# A helical minibinder against a DNA repair methyltransferase

The target was a methylated-DNA--[protein]-cysteine S-methyltransferase from Bacillaceae, a type of protein that repairs DNA by moving a methyl group from a damaged base onto one of its own cysteines. The site combined a partly hydrophobic helical surface with neighboring loops that offered charged side chains and exposed backbone.

Target sequence: MNTFYRNVKVPVFGNVYLISTEKGLSHILVSKSEFAQFQLRHYVQEGDAESWAAKAEQELLDYFAGNRTNFEVPLDIMTGTPFQRQVWAVLSTIPYGEVWSYADVARAINNPKAVRAVGQANRANPIPVIVPCHRVIGKSGKLTGYAGKQIGLKEELLQLEGMNAQNGMLIRG

Starting binder, 66 residues: MSKEEREDLLHEIYNAAMRYLKKKIQSAKNKEERQMYYQILIRFVRLFTRMQEEIDRREEEEESED

A model of the two together, with the target as the first chain:
Amino acid sequence: MNTFYRNVKVPVFGNVYLISTEKGLSHILVSKSEFAQFQLRHYVQEGDAESWAAKAEQELLDYFAGNRTNFEVPLDIMTGTPFQRQVWAVLSTIPYGEVWSYADVARAINNPKAVRAVGQANRANPIPVIVPCHRVIGKSGKLTGYAGKQIGLKEELLQLEGMNAQNGMLIRG
Amino acid sequence: MSKEEREDLLHEIYNAAMRYLKKKIQSAKNKEERQMYYQILIRFVRLFTRMQEEIDRREEEEESED
Repeated sequence: MNTFYRNVKVPVFGNVYLISTEKGLSHILVSKSEFAQFQLRHYVQEGDAESWAAKAEQELLDYFAGNRTNFEVPLDIMTGTPFQRQVWAVLSTIPYGEVWSYADVARAINNPKAVRAVGQANRANPIPVIVPCHRVIGKSGKLTGYAGKQIGLKEELLQLEGMNAQNGMLIRG
Repeated sequence: MSKEEREDLLHEIYNAAMRYLKKKIQSAKNKEERQMYYQILIRFVRLFTRMQEEIDRREEEEESED
């Protein structure tokens, strides 16, 4: 299986690295360090215009420009436990401009007691933005609990989607 | 059909089913219908995962015979 990448600069994140296989997009790496570590473990070559990484690049640019609310690029998620894959599948159903609580996700996977594990799976998402982990927040409107390392990024993504997110909170009105 | 062709077909079916289920979930008329589609989604993700593992397992067996 061949692996392809595209490096693209986007708002909020700066440089990101889109990794695809012949079957679909597998990763969005959000730092040069993450990409370097990926290159140590995998042979990856720059994708041409026909690669899924190039399609994802265009869709992501359209998203950040405010011209796209849904992604069509196929995904090829090759990692994660069965539980994590179920969480990520549910995340992908949350519409643009909407938010869910971690408990909502736990209920949707028919495991309502697994709220903390859902949060951990949400943080382990290999394809941020396109698999919309930023659309999951605390039940009180808090953008983060223990896994708050991405509060600023979540705020900016939610603001892009038309929501009033600031100071670590989603604010109605 | 080769193993690669089977994996490609499996991924095509998976992505098509996920697009369909996403659409049904987003257009569900009530909470009960939405929950039903989530249960279908979760069962499908489990099935796909198991099928991929089976393909990988058989590939390992065939590689070990030489």

The binder's first helix ran along the loops carrying target K23 and P74 to D76, then reached target T93 and P95. Its second helix covered target R85, Q86, A89, V90, A108 and I109.

All structures and binding outcomes here were computed, not measured in the lab. Each round made one mutation in the reference, the best design up to that point.

## The first helix and the edges of the site

Round 1 tried K22N, and predicted affinity decreased. Binder K22, on the first helix, had only grazed target N70, S92 and T93, while the asparagine packed against T93. These contacts did not explain the loss.

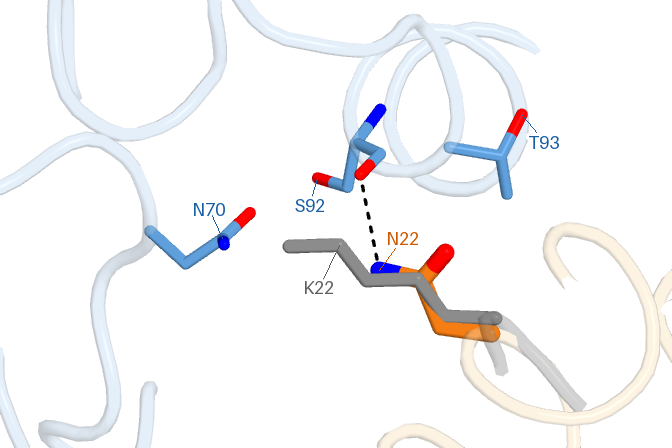
K22N, with the old side chain in gray, the new one in orange, and target N70, S92 and T93 in blue. Dashes in these pictures mark polar contacts in a single prediction; the discussion ignores those that don't recur across predictions.

In round 2, R46I on the second helix brought a predicted loss. The arginine had rested against target Q86, and with isoleucine the binder could not be placed reliably. A branched hydrocarbon may have been a poor neighbor for the glutamine's polar amide.

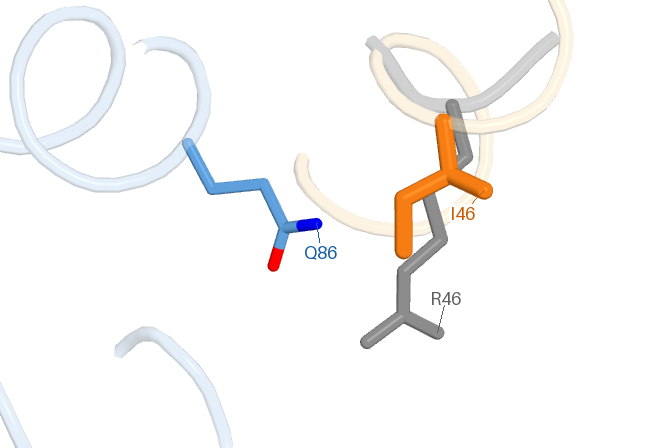
R46I beside target Q86, with the variant laid onto the earlier design's pose.

Computed binding went down with H11W in round 3. On the first helix, the histidine had leaned on target K23 and hydrogen-bonded to target D76. The tryptophan variant had no dependable binding geometry, perhaps because the larger ring could not fit while keeping that bond.

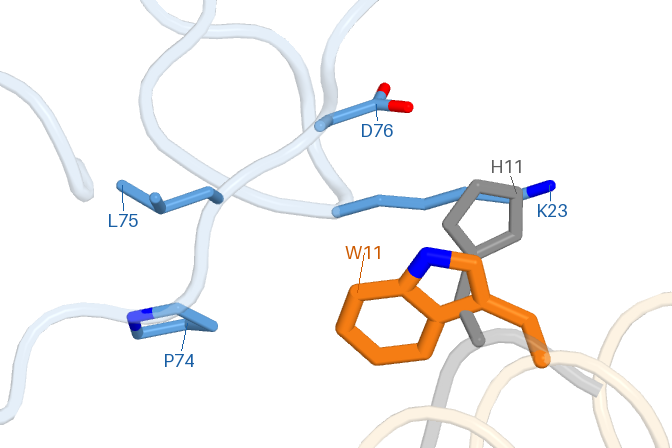
H11W among target K23, P74, L75 and D76.

Round 4 made Q26V, late in the first helix, and predicted affinity fell. The glutamine had hydrogen-bonded to the backbone of target T93 and packed against target P95. Valine, which is shorter and has no polar side-chain atoms, hardly reached either, a likely cause of the loss.

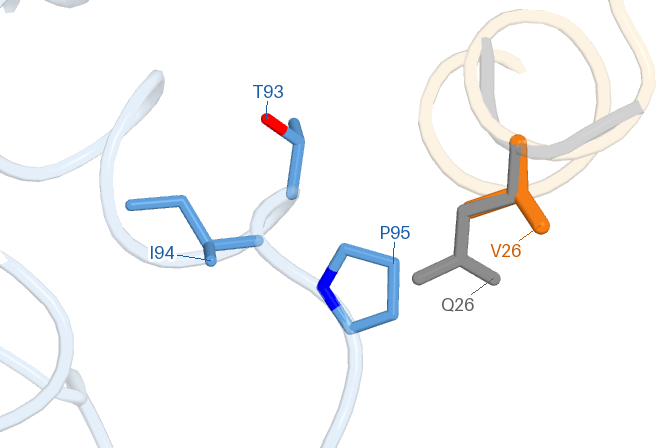
Q26V next to target T93, I94 and P95.

## The second helix and the hydrophobic patch

L41Y, in round 5, gave a predicted loss. The leucine had sat on target A89 and V90, whereas the tyrosine left the binder's position uncertain. A long ring with a polar tip probably matched this small nonpolar surface poorly.

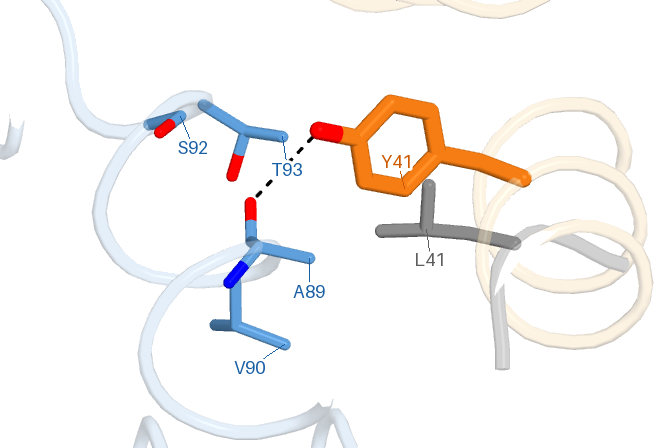
L41Y with target A89, V90, S92 and T93.

Round 6 introduced I42F, and computed binding dropped sharply. The isoleucine had nestled against target Q86 and I109, and no convincing complex emerged with phenylalanine. Both side chains are hydrophobic, so size or shape was the likelier problem.

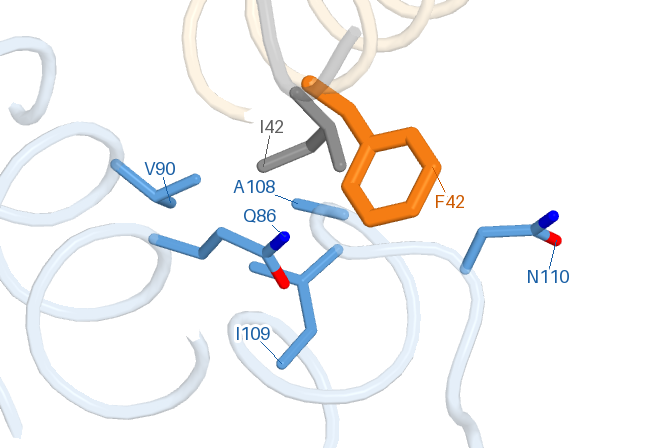
I42F with target Q86, V90, A108, I109 and N110.

With V45S in round 7, predicted affinity decreased. The valine had packed against target R85 and Q86, polar residues whose carbon stems can still support nonpolar contact. The serine variant had no clear placement, possibly because so small a side chain gave up that packing.

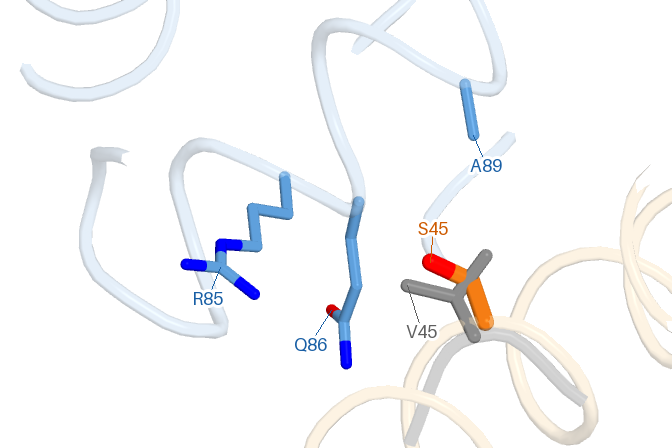
V45S near target R85, Q86 and A89.

## The charged loops and the middle of the interface

Round 8 tested H11D, and the predicted loss was large. The histidine's contacts with target K23 and D76 gave way to a complex that could not be modelled with confidence. Aspartate might have paired with the lysine, but it also put a negative charge near D76, and repulsion plausibly dominated.

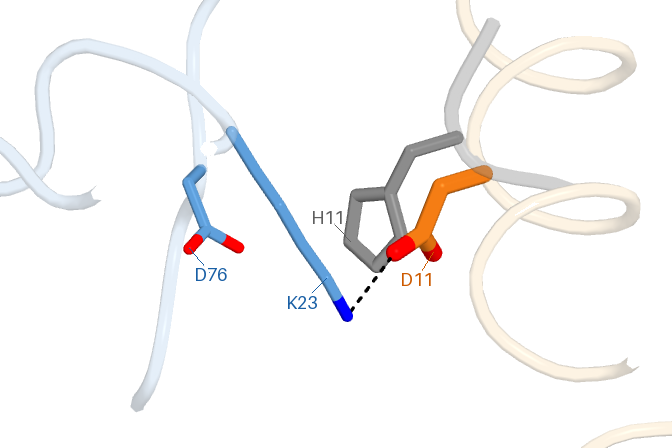
H11D beside target K23 and D76.

In round 9, L41Q lowered computed binding. Where leucine had covered target A89 and V90, glutamine produced no trustworthy arrangement. Taken with the tyrosine result, this suggested that the spot preferred a purely nonpolar side chain of moderate size.

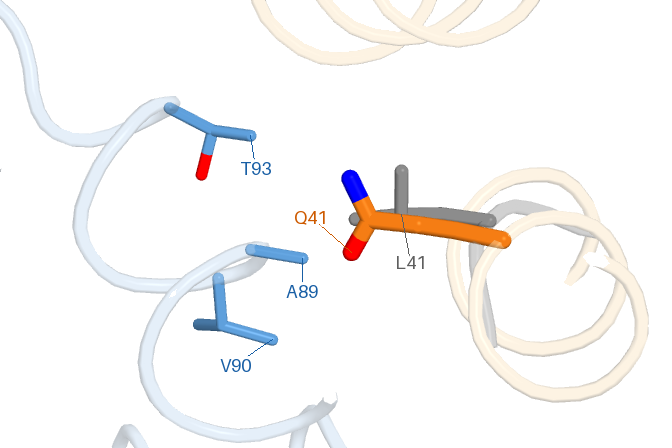
L41Q near target A89, V90 and T93.

Y38Q, on the second helix, brought a predicted loss in round 10. The tyrosine had packed against target V90, T93, W100 and A108 and hydrogen-bonded to T93, while glutamine kept only W100. Contacts shifted elsewhere too: binder D8 replaced E7 in a salt bridge with target K23, binder Q26 switched from the target's T93 backbone to N70, binder N15 came off target P74, and binder R34 paired with target E98. The new polar contacts apparently did not make up for the lost packing.

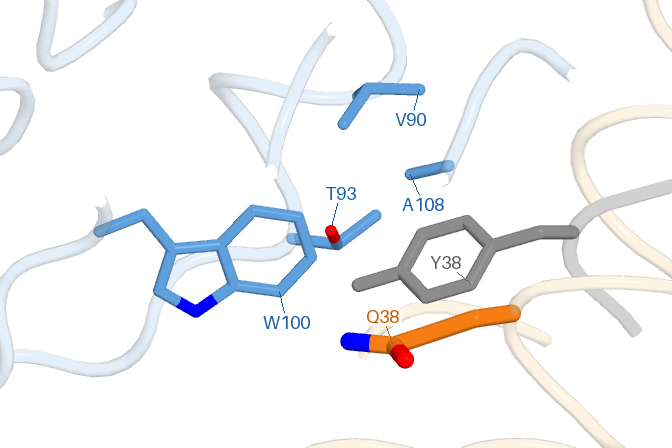
Y38Q among target V90, T93, W100 and A108.

Round 11 made E4A, near the start of the first helix, and predicted affinity stayed about the same. The glutamate had been close to the similarly charged target E22, and alanine made no lasting contact. Any repulsion there seemed to cost little. The starting design remained the reference.

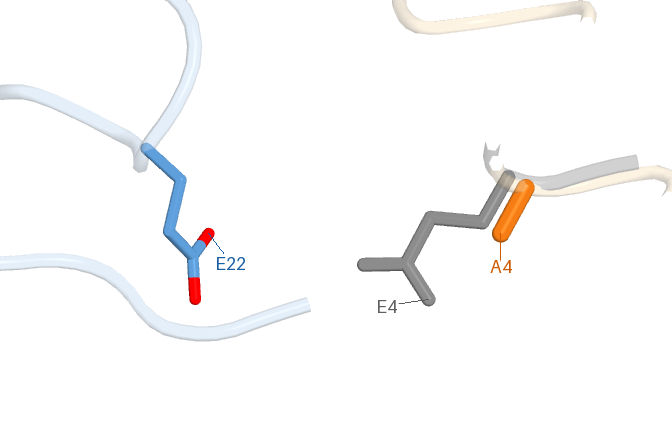
E4A near target E22.

Y38L, in round 12, gave a predicted gain and became the new reference. Leucine packed against target W100 and A108, giving up the tyrosine's contacts with V90 and T93. Binder T49 now reached target P82, while binder E7, N15 and L41 lost contacts with target K23, P74 and V90, respectively. Since glutamine had fared worse than tyrosine, a compact nonpolar side chain seemed to suit this patch best, and the hydrogen bond to T93 looked dispensable.

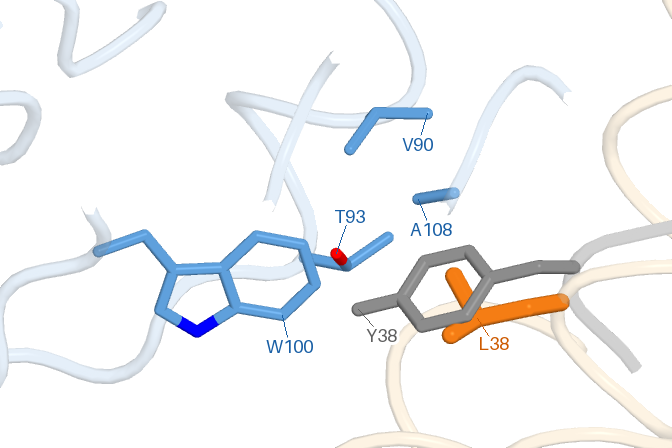
Y38L among target V90, T93, W100 and A108.

## Charged side chains around the rim

Round 13 added R19A to the Y38L design, and computed binding held roughly level. On the first helix, the arginine had hydrogen-bonded to the backbone of target E72. Alanine had no persistent partner, and binder H11 also lost a bond to the backbone of target L75. Neither bond appeared essential.

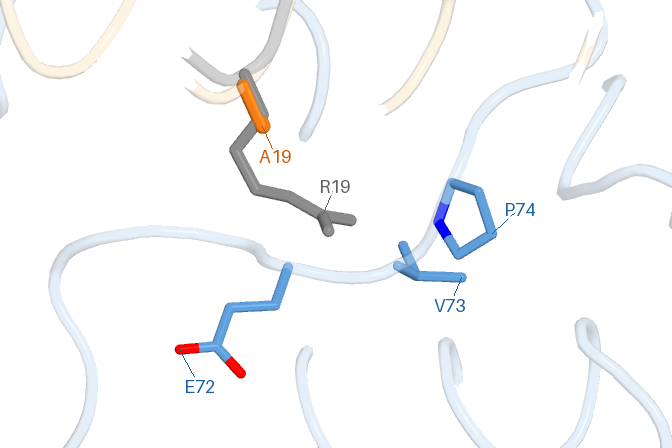
R19A beside target E72, V73 and P74.

In round 14, R46S left predicted affinity essentially unchanged and was not kept. In this reference, the arginine both packed against and hydrogen-bonded to target Q86, and it also bonded to the backbone of target I109. Serine kept just a hydrogen bond to Q86, and binder L38 lost touch with target W100. Polarity may have mattered more than length here, although isoleucine had been tested in an earlier reference.

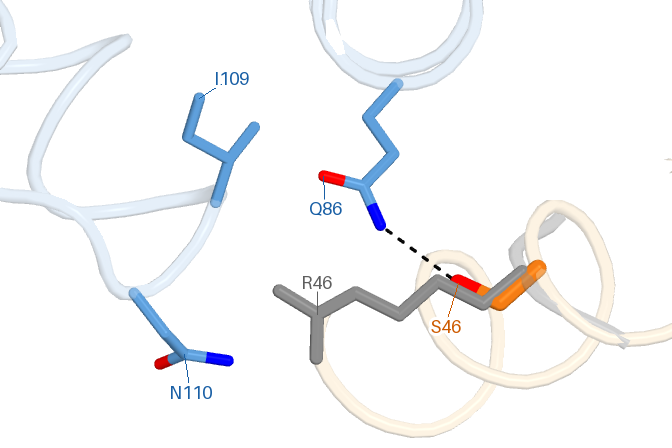
R46S with target Q86, I109 and N110.

Round 15 reversed a charge on the first helix with E12K, and computed binding went up. Neither side chain held a steady contact with the target, though binder N15 regained its packing against target P74. The effect may have been indirect, perhaps through a more favorable charge near the loop bearing target E72 and D76. The reference now carried E12K and Y38L.

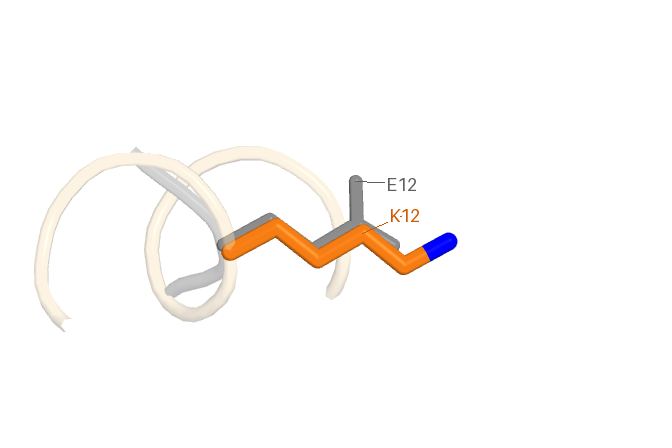
E12K, with no target residue close enough to be drawn.

E7K, in round 16, made little difference to predicted affinity and was set aside. Glutamate and lysine each only brushed target K23, which suggested that the charge at binder position 7 counted for little in this reference.

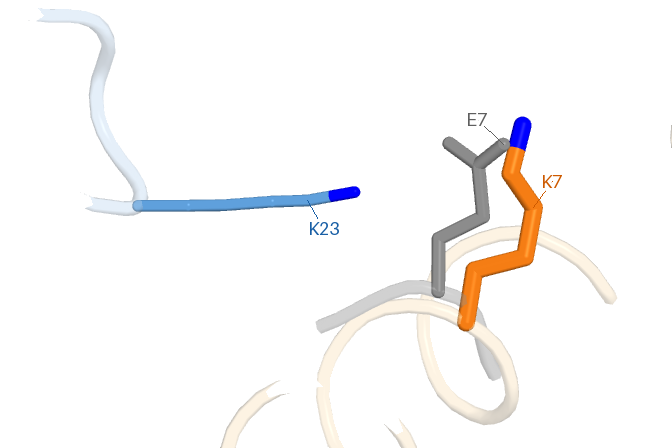
E7K near target K23.

## The ends and center of the site

Round 17 tried Q26F, and predicted affinity decreased steeply. Phenylalanine still packed against target T93 and P95 but could not form the hydrogen bond to the T93 backbone. Binder N15 also lost its hold on target P74 and L75, and binder I42 came away from target Q86. As with valine, the missing amide was a likely cause, and the bulky ring may also have nudged the binder out of position.

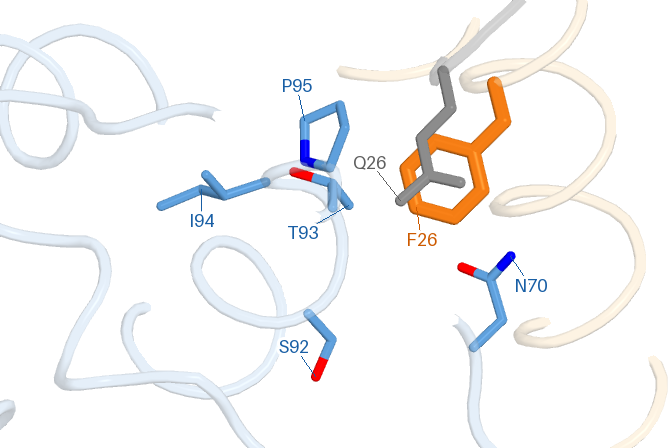
Q26F with target N70, S92, T93, I94 and P95.

Computed binding scarcely moved with V45T in round 18, so valine stayed. Threonine packed against target R85 and A89 rather than R85 and Q86, and binder L38 picked up target V90. Threonine shares valine's branched shape, which may explain why it was tolerated when serine was not.

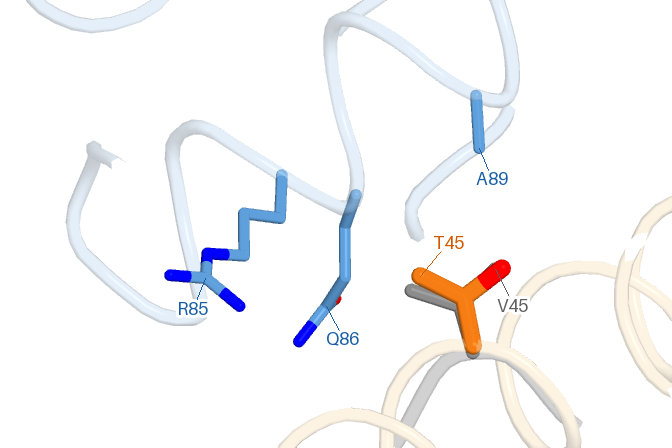
V45T near target R85, Q86 and A89.

Round 19 made D8L on the first helix, a predicted gain that was carried forward. The aspartate had only skimmed target K23, whereas leucine packed against it. Lysine has a long hydrocarbon stem, and covering it may have been worth more than a loosely placed opposite charge.

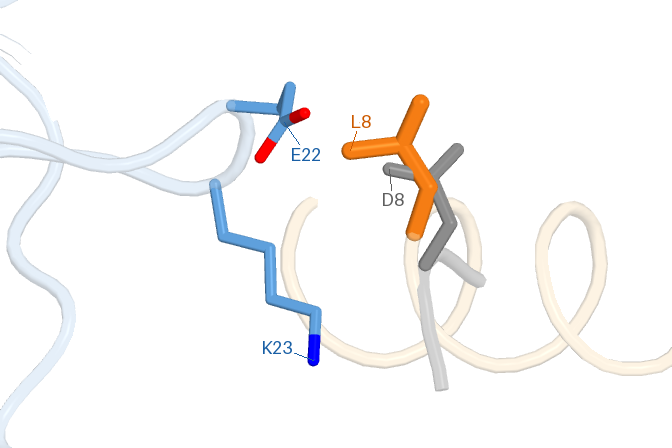
D8L beside target E22 and K23.

## The whole interface

The best design combined D8L, E12K and Y38L. Its predicted binding was far better than that of the starting design, and its interface was modelled with confidence.

Final sequence: MSKEERELLLHKIYNAAMRYLKKKIQSAKNKEERQMYLQILIRFVRLFTRMQEEIDRREEEEESED

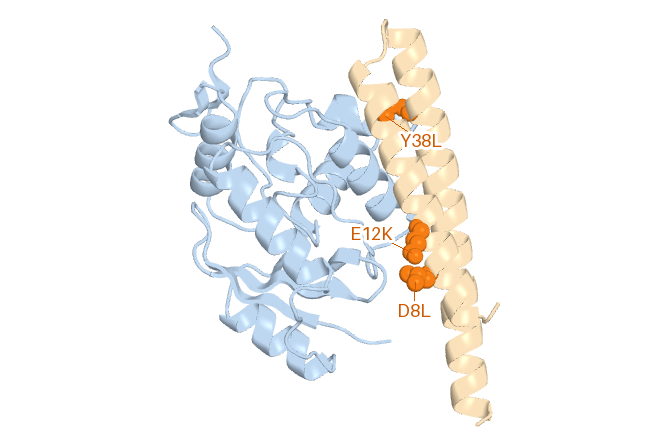
The final complex, with the target in pale blue, the binder in pale orange, and the side chains changed by D8L, E12K and Y38L as orange spheres.

Along the first helix, binder E7 formed a salt bridge with target K23, while binder L8 and H11 packed against the same lysine. Binder H11, N15 and Q26 hydrogen-bonded to target D76, the L75 backbone and the T93 backbone, respectively. On the second helix, binder L38 met target A108, L41 met A89, I42 met Q86 and I109, and V45 met R85 and Q86.

For this target, the predictions favored compact, mostly nonpolar side chains on the binder's second helix: leucine at 38 and 41, isoleucine at 42, and valine or threonine at 45, with a polar residue such as arginine or serine at 46. On the first helix, they favored the hydrogen-bonding H11 and Q26, leucine at 8, and lysine over glutamate at 12. Binder positions 4, 7 and 19 tolerated the mutations tried.

The predictions argued most strongly against phenylalanine at binder position 26 or 42 and aspartate at 11. They also disfavored larger aromatic residues at 11 and 41, glutamine at 38 or 41, serine at 45, asparagine at 22, and branched hydrocarbons in place of the polar side chains at 26 and 46.